Biochemist: The target is a nonstructural protein from Microviridae sp., possibly just one domain of it. Its site is mostly strands, bordered by loops and helices, and the binder is an antibody Fv.

Target sequence: MRLEIFSVFDIALGAFGRPMFLNSVGQAMRSFSDEVNRKSDDNNMYRHPEDFALFHCGTWVDDDGSFEVFDRPQRLTNAVDVLVKEN

Starting binder: VH: EVQLVESGGGLVQPGGSLRLSCATSGYTFSNSSIHWMRQAPGKGLEWVAGIIVKSGKTSHNQRFMDRFTISVDKSTSTAYMQMNSLRAEDTAVYYCARDNIILEREGPYRFDVWGQGTLVTVSS VL: DIQMTQSPSSLSASVGDRVTITCRASQDIQKNLNWYQQKPGKAPKLLIYYTEILQSGVPSRFSGSGSGTDYTLTISSLQPEDFATYYCQQGYNLPLTFGQGTKVEIK

The predicted pose of the binder on its target:
Amino acid sequence: MRLEIFSVFDIALGAFGRPMFLNSVGQAMRSFSDEVNRKSDDNNMYRHPEDFALFHCGTWVDDDGSFEVFDRPQRLTNAVDVLVKEN
Amino acid sequence: EVQLVESGGGLVQPGGSLRLSCATSGYTFSNSSIHWMRQAPGKGLEWVAGIIVKSGKTSHNQRFMDRFTISVDKSTSTAYMQMNSLRAEDTAVYYCARDNIILEREGPYRFDVWGQGTLVTVSS
Amino acid sequence: DIQMTQSPSSLSASVGDRVTITCRASQDIQKNLNWYQQKPGKAPKLLIYYTEILQSGVPSRFSGSGSGTDYTLTISSLQPEDFATYYCQQGYNLPLTFGQGTKVEIK
């Protein structure tokens, strides 16, 4: 089994969040979009989408417990680009 | 809506100069890199140069040596490309395009918004 | 520099056909492969980025796949508005490079 490794970067803090292990890039894109569009006062990604982006960092392989990481995190999308806009 | 609009193209003699402009609107200019691509008539696309708006860091296709210089004016949300020592083979449509970046480092790059292009013709 | 080779250079197809365009990089680009569509007199339009992710507003009949050096754009059922030239582009390393283009024409 292989899990893909993702993290959300917060530009205002200059930091990546805790890594997430998901089954696919598609699953990560959907999960990120759903969270960005969750309308709540406590959701910084909804309130400040210009500060966040989703990155693909590599793969975890259960056969040998190894991490296959990219040379650098790969930007999948910015939060502003998945925010549902009224109009 | 995000828009990029090129201007400054035209007819110029070999050895001449032009400055292209890329006016941007509808997004936070500092959260992007701006790149110039060109397309000779009937030919494919070629990357010319790019600039990270916030830092001012530039990158250039070495194929053009130092003839093309890219810059930004943050107060007007506009990028520029100064083209010097123009040659007939520089005749092309020049496009500006943005990558809406969040980290100020090399790649990955993609261009989600392009301008309409401006034609530069270099002939005697 | 990373060279990008598209195949074929042109093709003729009918509405409803499945169309496949391939793109080969001269080295591993770690899925940093983008596809653009360009119609005559217009700027390129981003279709797919990171090999497989559809840009917002792009119809689902477009899909991308690949890894390493070999990448594919597929149009599952060609529509009249899809007759255009398609370019692949690697976004992995500078200088950024494009394939030479594939012109898709009506049969």

Structural biologist: Every structure here is modeled, and every binding outcome is a prediction rather than a measurement. H: and L: mark the heavy and light chains, each numbered sequentially, and unprefixed residues belong to the target. Each mutant is compared with the parent sequence, the best so far.

Biochemist: What's the binding verdict on I to E at position H:102 with Q to L at position L:30?

Structural biologist: Unfavorable, with far weaker predicted binding. In the parent, H:I102 in CDR-H3 rests against F9, I11, F52 and A53, while L:Q30 in CDR-L1 meets F70. The mutant cannot be placed reliably. A charge on that hydrophobic patch is plausibly costly, though neither substitution is isolated.

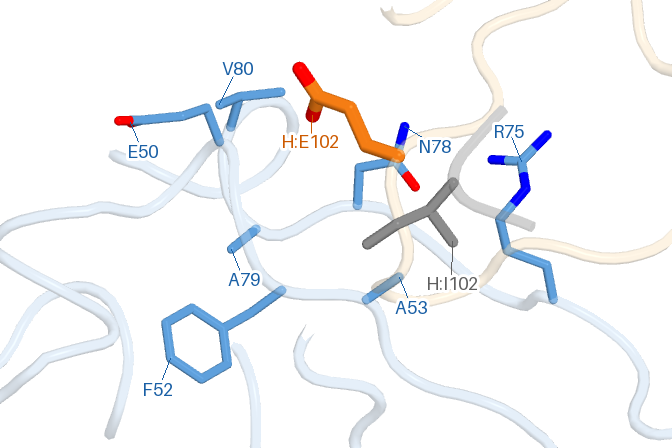
I to E at position H:102, overlaid on the parent's pose near F52 and A53, with the old side chain gray, the new one orange and target residues blue. Each close-up shows one of several predicted models, with close polar atoms joined by dashes; the text counts only contacts that most of the models share.

Biochemist: Would D to P at position H:99 with Y to S at position L:49 make the binder better?

Structural biologist: Probably not; it looks far worse. H:D99 forms a salt bridge with R75, and the framework residue L:Y49 lies against L76 and hydrogen-bonds to its backbone. Proline lacks the charge and serine the reach, which may explain why no dependable pose emerges.

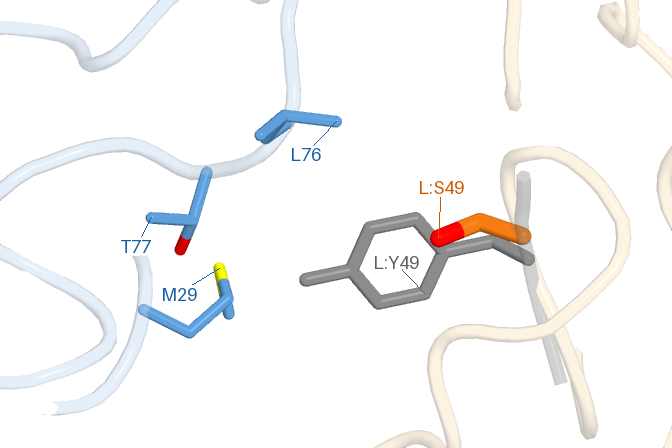
Y to S at position L:49, near M29, L76 and T77.

Biochemist: If the binder carried R to T at position H:105 and Q to Y at position L:30, would binding get stronger?

Structural biologist: No, predicted binding stays about the same. H:R105 only grazes R72 and P73, so threonine gives up little by losing touch. L:Y30 meets F70 just as the glutamine does. The parent stands.

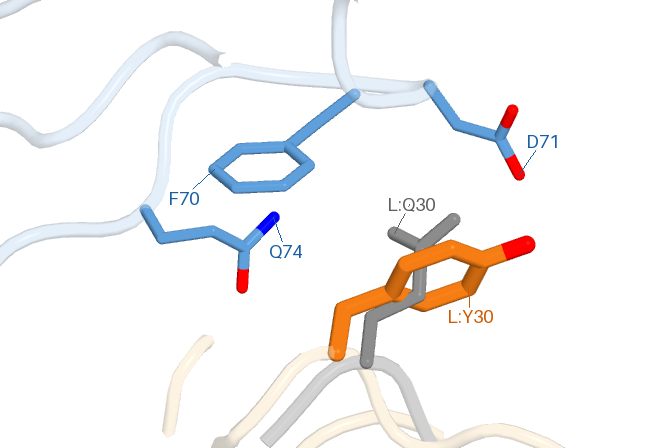
Q to Y at position L:30, near F70, D71 and Q74.

Biochemist: How would you classify E to V at position H:104?

Structural biologist: Neutral in the prediction. The glutamate has no lasting contact, whereas valine reaches F9, F16 and F55. However, H:L103 leaves F16, and backbone hydrogen bonds from H:N100 to R75 and H:E106 to R72 disappear. The gains and losses seem to cancel.

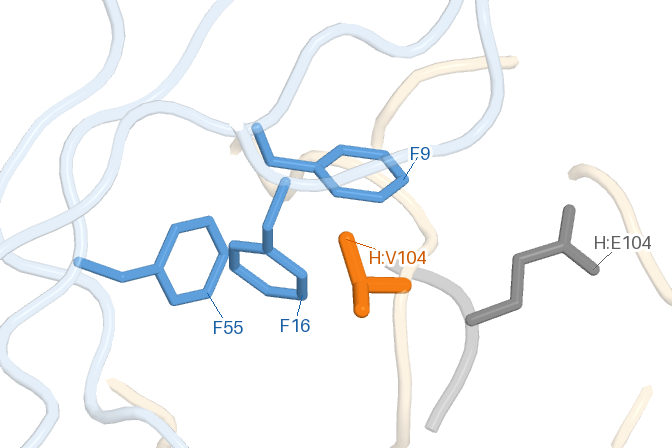
E to V at position H:104 near F9, F16 and F55, with the parent overlaid on the new pose.

Biochemist: Is G to Q at position H:107 with R to S at position H:110 favorable or unfavorable?

Structural biologist: Unfavorable, by prediction. H:R110 hydrogen-bonds to the backbone of R75 and L76, despite sitting near R75's positive charge. The shorter serine only brushes R75, which probably hurts. Position H:107 trades a faint contact with R72 for faint ones with F55 and R75, and H:E106 loses its bond to R72.

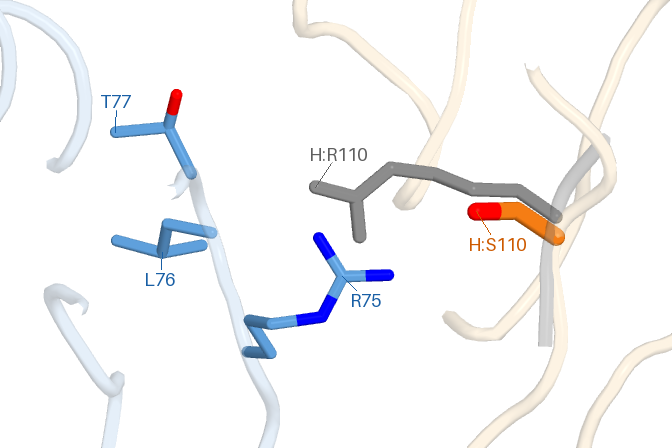
R to S at position H:110, near R75, L76 and T77.

Biochemist: What's the likely effect of K to L at position H:54?

Structural biologist: Likely no real change in predicted binding. This CDR-H2 lysine just skims I11, and leucine finds no stable partner. Elsewhere, L:N93 loses its hydrogen bond to R72, apparently at little cost.

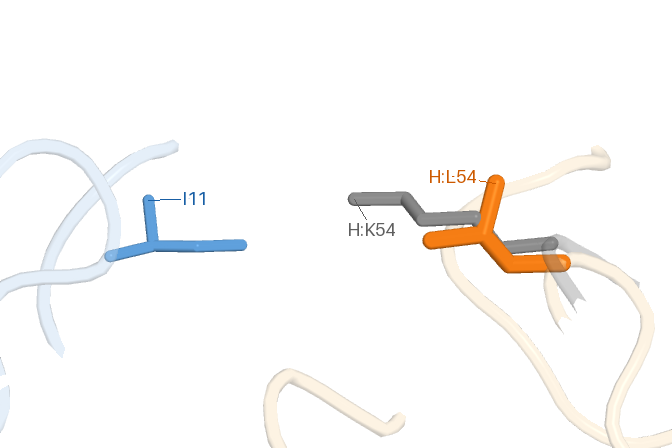
K to L at position H:54, near I11.

Biochemist: What's the verdict on I to F at position H:102?

Structural biologist: Favorable, with stronger predicted binding. Phenylalanine keeps F9, I11, F52 and A53 and extends to D51, F55, R75 and N78, so the broad ring seems to fill this patch better. H:N100 gains a hydrogen bond to D81 and H:I101 a backbone bond to N78, while H:L103 shifts from F16 and F55 to I11. This mutant becomes the parent sequence.

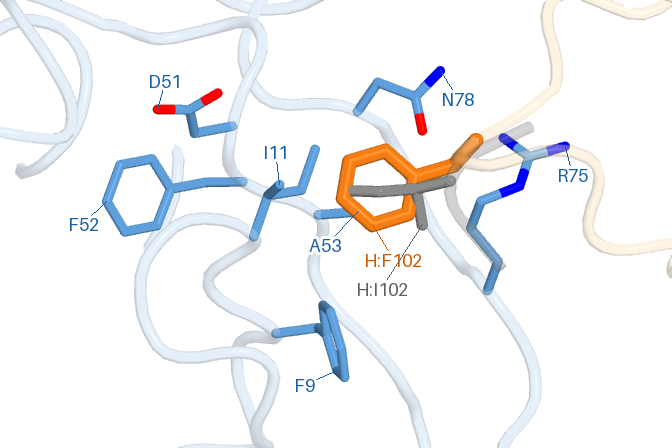
I to F at position H:102, among F9, I11, F52 and A53.

Biochemist: Would I to T at position H:101 with Y to F at position L:50 improve it?

Structural biologist: Probably not; it looks worse. L:Y50 in CDR-L2 lies against H56, Q74 and L76 and hydrogen-bonds to H56. Phenylalanine, lacking the hydroxyl, keeps Q74 and L76 but swaps H56 for F70. H:T101 loses the backbone bond to N78 and only grazes R75. Either substitution could be responsible.

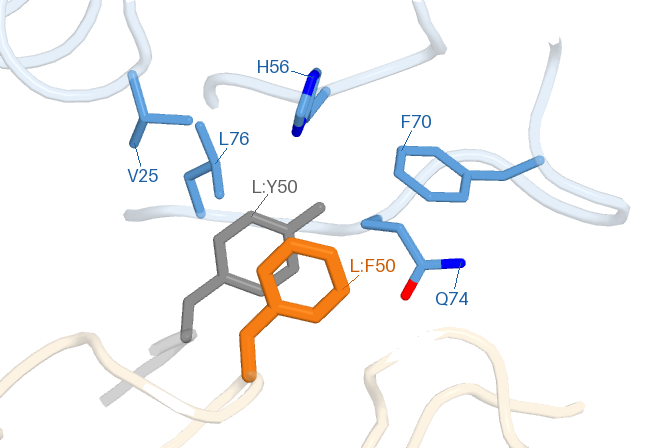
Y to F at position L:50, near H56, F70, Q74 and L76.

Biochemist: With F to L at position H:102 and Y to D at position L:50, would binding strengthen?

Structural biologist: No, it is predicted to weaken sharply, and the model settles on no convincing arrangement. Leucine offers less surface to the patch around F9 and F52, while aspartate puts a short, charged group where a ring covers H56, Q74 and L76. Both could contribute.

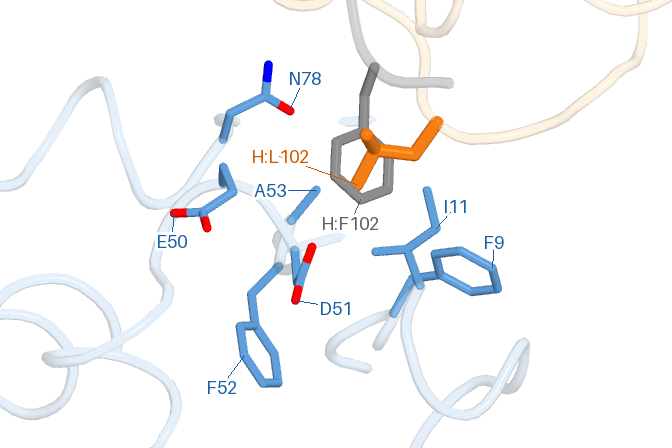
F to L at position H:102, near F9, I11, F52 and A53.

Biochemist: Is N to T at position H:100 affinity-enhancing, affinity-reducing or neutral?

Structural biologist: Affinity-reducing, as modeled. H:N100 makes backbone hydrogen bonds to R75 and N78 and also bonds to D81; threonine retains only the N78 link. H:I101 loses its own bond to N78, and H:F102 leaves F55 and R75. Asparagine may help hold the loop in position, with threonine's branching fitting less well.

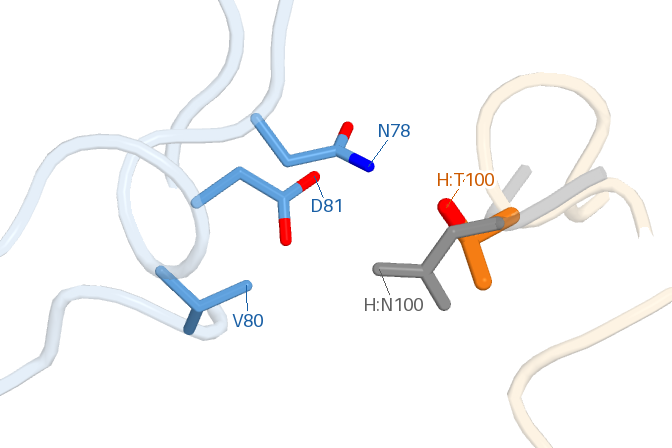
N to T at position H:100, near N78, V80 and D81.

Biochemist: Favorable or unfavorable: L to R at position H:103 with P to V at position H:108?

Structural biologist: Unfavorable for predicted binding. Arginine exchanges leucine's contact with I11 for F9, bringing charge to a hydrophobic surface. Valine keeps proline's contact with Q74 but not R75, and H:I101 loses its bond to N78. The charge or an altered loop shape might be the cause.

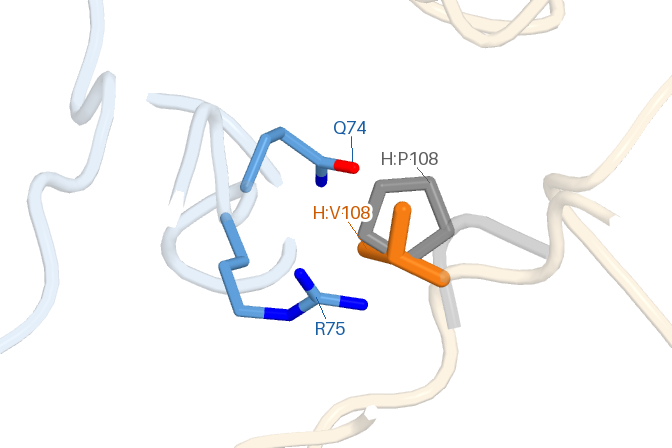
P to V at position H:108, near Q74 and R75.

Biochemist: What's the likely effect of I to F at position H:101 with R to I at position H:105?

Structural biologist: Likely a loss in predicted binding. H:F101 reaches F55 and R75 but gives up the backbone bond to N78, and H:I105 drops the contact with F55 that arginine makes in this parent. H:F102 also loses F9 and F52, so the new ring may displace its neighbor.

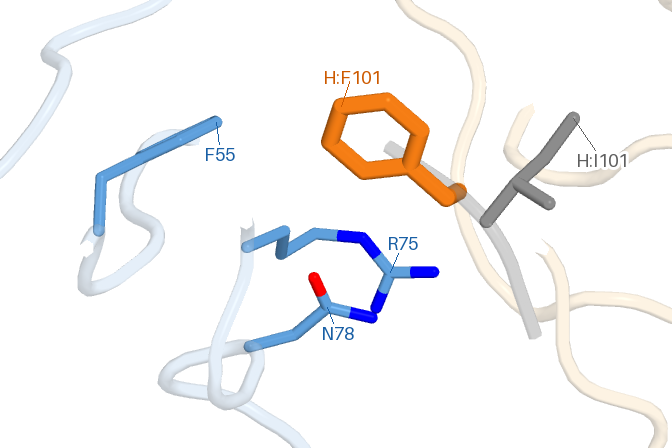
I to F at position H:101, near F55, R75 and N78.

Biochemist: And the verdict on F to Y at position H:102 with Y to K at position L:50?

Structural biologist: Unfavorable, with much weaker predicted binding and no trustworthy pose. Tyrosine adds a hydroxyl at the largely hydrophobic patch, and lysine replaces the ring against H56, Q74 and L76 with a flexible, charged chain. The pairing leaves open whether H:Y102 alone is tolerated.

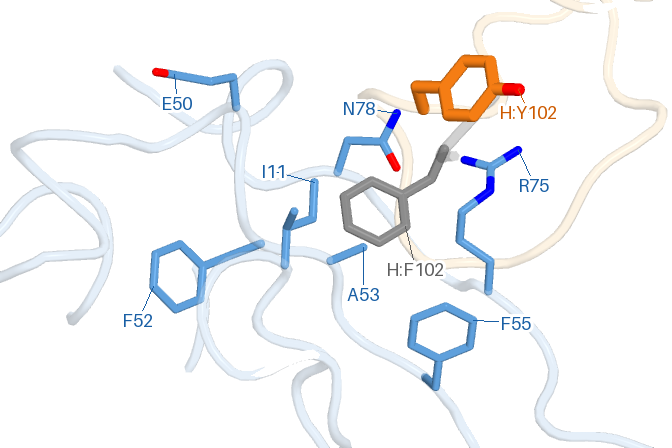
F to Y at position H:102, overlaid on the parent's pose near I11, F52, A53 and F55.

Biochemist: Would P to S at position H:108 with K to Y at position L:31 make the binder better?

Structural biologist: Probably, yes, by a large predicted margin. Proline leans on Q74 and R75, whereas serine hydrogen-bonds to the backbone of R75. L:K31 has no stable contact, but tyrosine settles against H56 and F70, ring against rings. L:Q30 and L:Y50 also gain hydrogen bonds to Q74, although L:Y92 loses one to D71. The credit cannot be divided, and both substitutions enter the parent sequence.

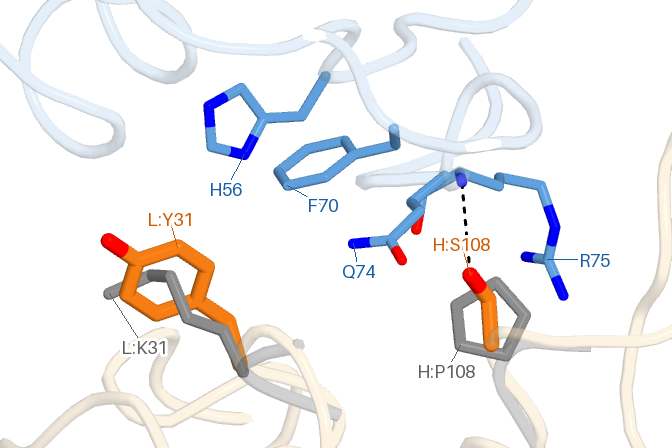
P to S at position H:108 and K to Y at position L:31, near H56, F70, Q74 and R75.

Biochemist: If the binder carried Y to A at position L:50, would binding get stronger?

Structural biologist: No, predicted binding falls steeply. Tyrosine covers H56, Q74 and L76 and hydrogen-bonds to the first two; alanine merely brushes L76. L:Y31 loses H56 and H:S108 its bond to R75, and a new salt bridge from H:E106 to R75 does not compensate. This lone substitution suggests that L:Y50 is an anchor, consistent with the earlier pairs replacing it.

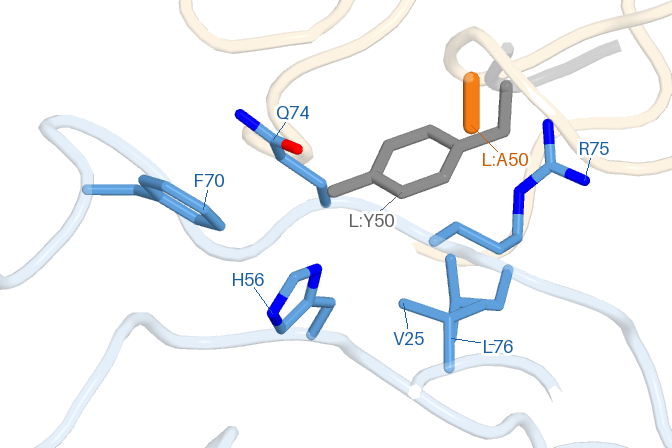
Y to A at position L:50, near H56, Q74 and L76.

Biochemist: How would you classify N to I at position H:100 with I to N at position H:101?

Structural biologist: Strongly affinity-reducing in the prediction. H:I100 touches R75 and T77 but loses the backbone bonds to R75 and N78, while position H:101 stays marginal. The H:D99 salt bridge breaks, although H:E106 forms one with R75, and H:F102 leaves F9 and D51. As with threonine, a branched residue at H:100 may unsettle the loop.

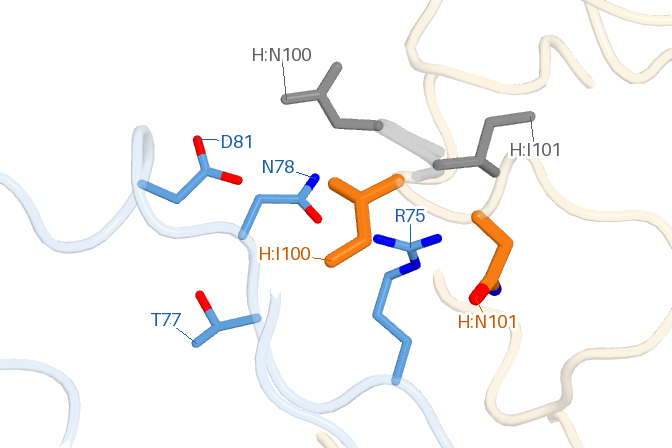
N to I at position H:100 and I to N at position H:101, near R75, T77, N78 and D81.

Biochemist: Which design comes out best overall?

Structural biologist: The one carrying H:F102, H:S108 and L:Y31. It is predicted to bind far better than the start, with a confidently modeled interface.

Final binder: VH: EVQLVESGGGLVQPGGSLRLSCATSGYTFSNSSIHWMRQAPGKGLEWVAGIIVKSGKTSHNQRFMDRFTISVDKSTSTAYMQMNSLRAEDTAVYYCARDNIFLEREGSYRFDVWGQGTLVTVSS VL: DIQMTQSPSSLSASVGDRVTITCRASQDIQYNLNWYQQKPGKAPKLLIYYTEILQSGVPSRFSGSGSGTDYTLTISSLQPEDFATYYCQQGYNLPLTFGQGTKVEIK

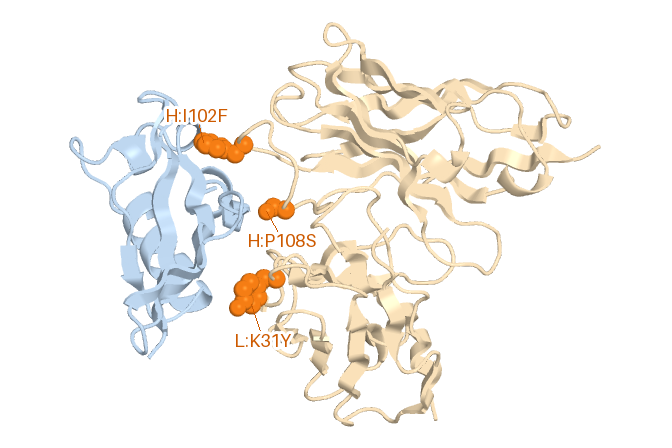
The final complex, with the target pale blue, the binder pale orange and the side chains that differ from the start as orange spheres.

Biochemist: So what does this target want from a binder?

Structural biologist: The predictions favor phenylalanine at H:102 for the hydrophobic patch around F9, I11, F52 and F55, and tyrosine at L:50 for both packing and hydrogen bonds at H56, Q74 and L76. Asparagine at H:100 suits the strand carrying R75 and N78. Serine at H:108 and tyrosine at L:31 are favored as a pair, bonding to R75's backbone and covering H56 and F70. H:D99, H:R110, H:L103 and L:Y49 look worth keeping, though each is changed only alongside another position.

The predictions argue against shrinking L:Y50 or branching at H:100 and, less certainly, against charge at H:102, H:103 or L:50. Added hydrophobic contact at H:101 or H:104 brings no predicted gain when the loop's existing contacts are lost in exchange.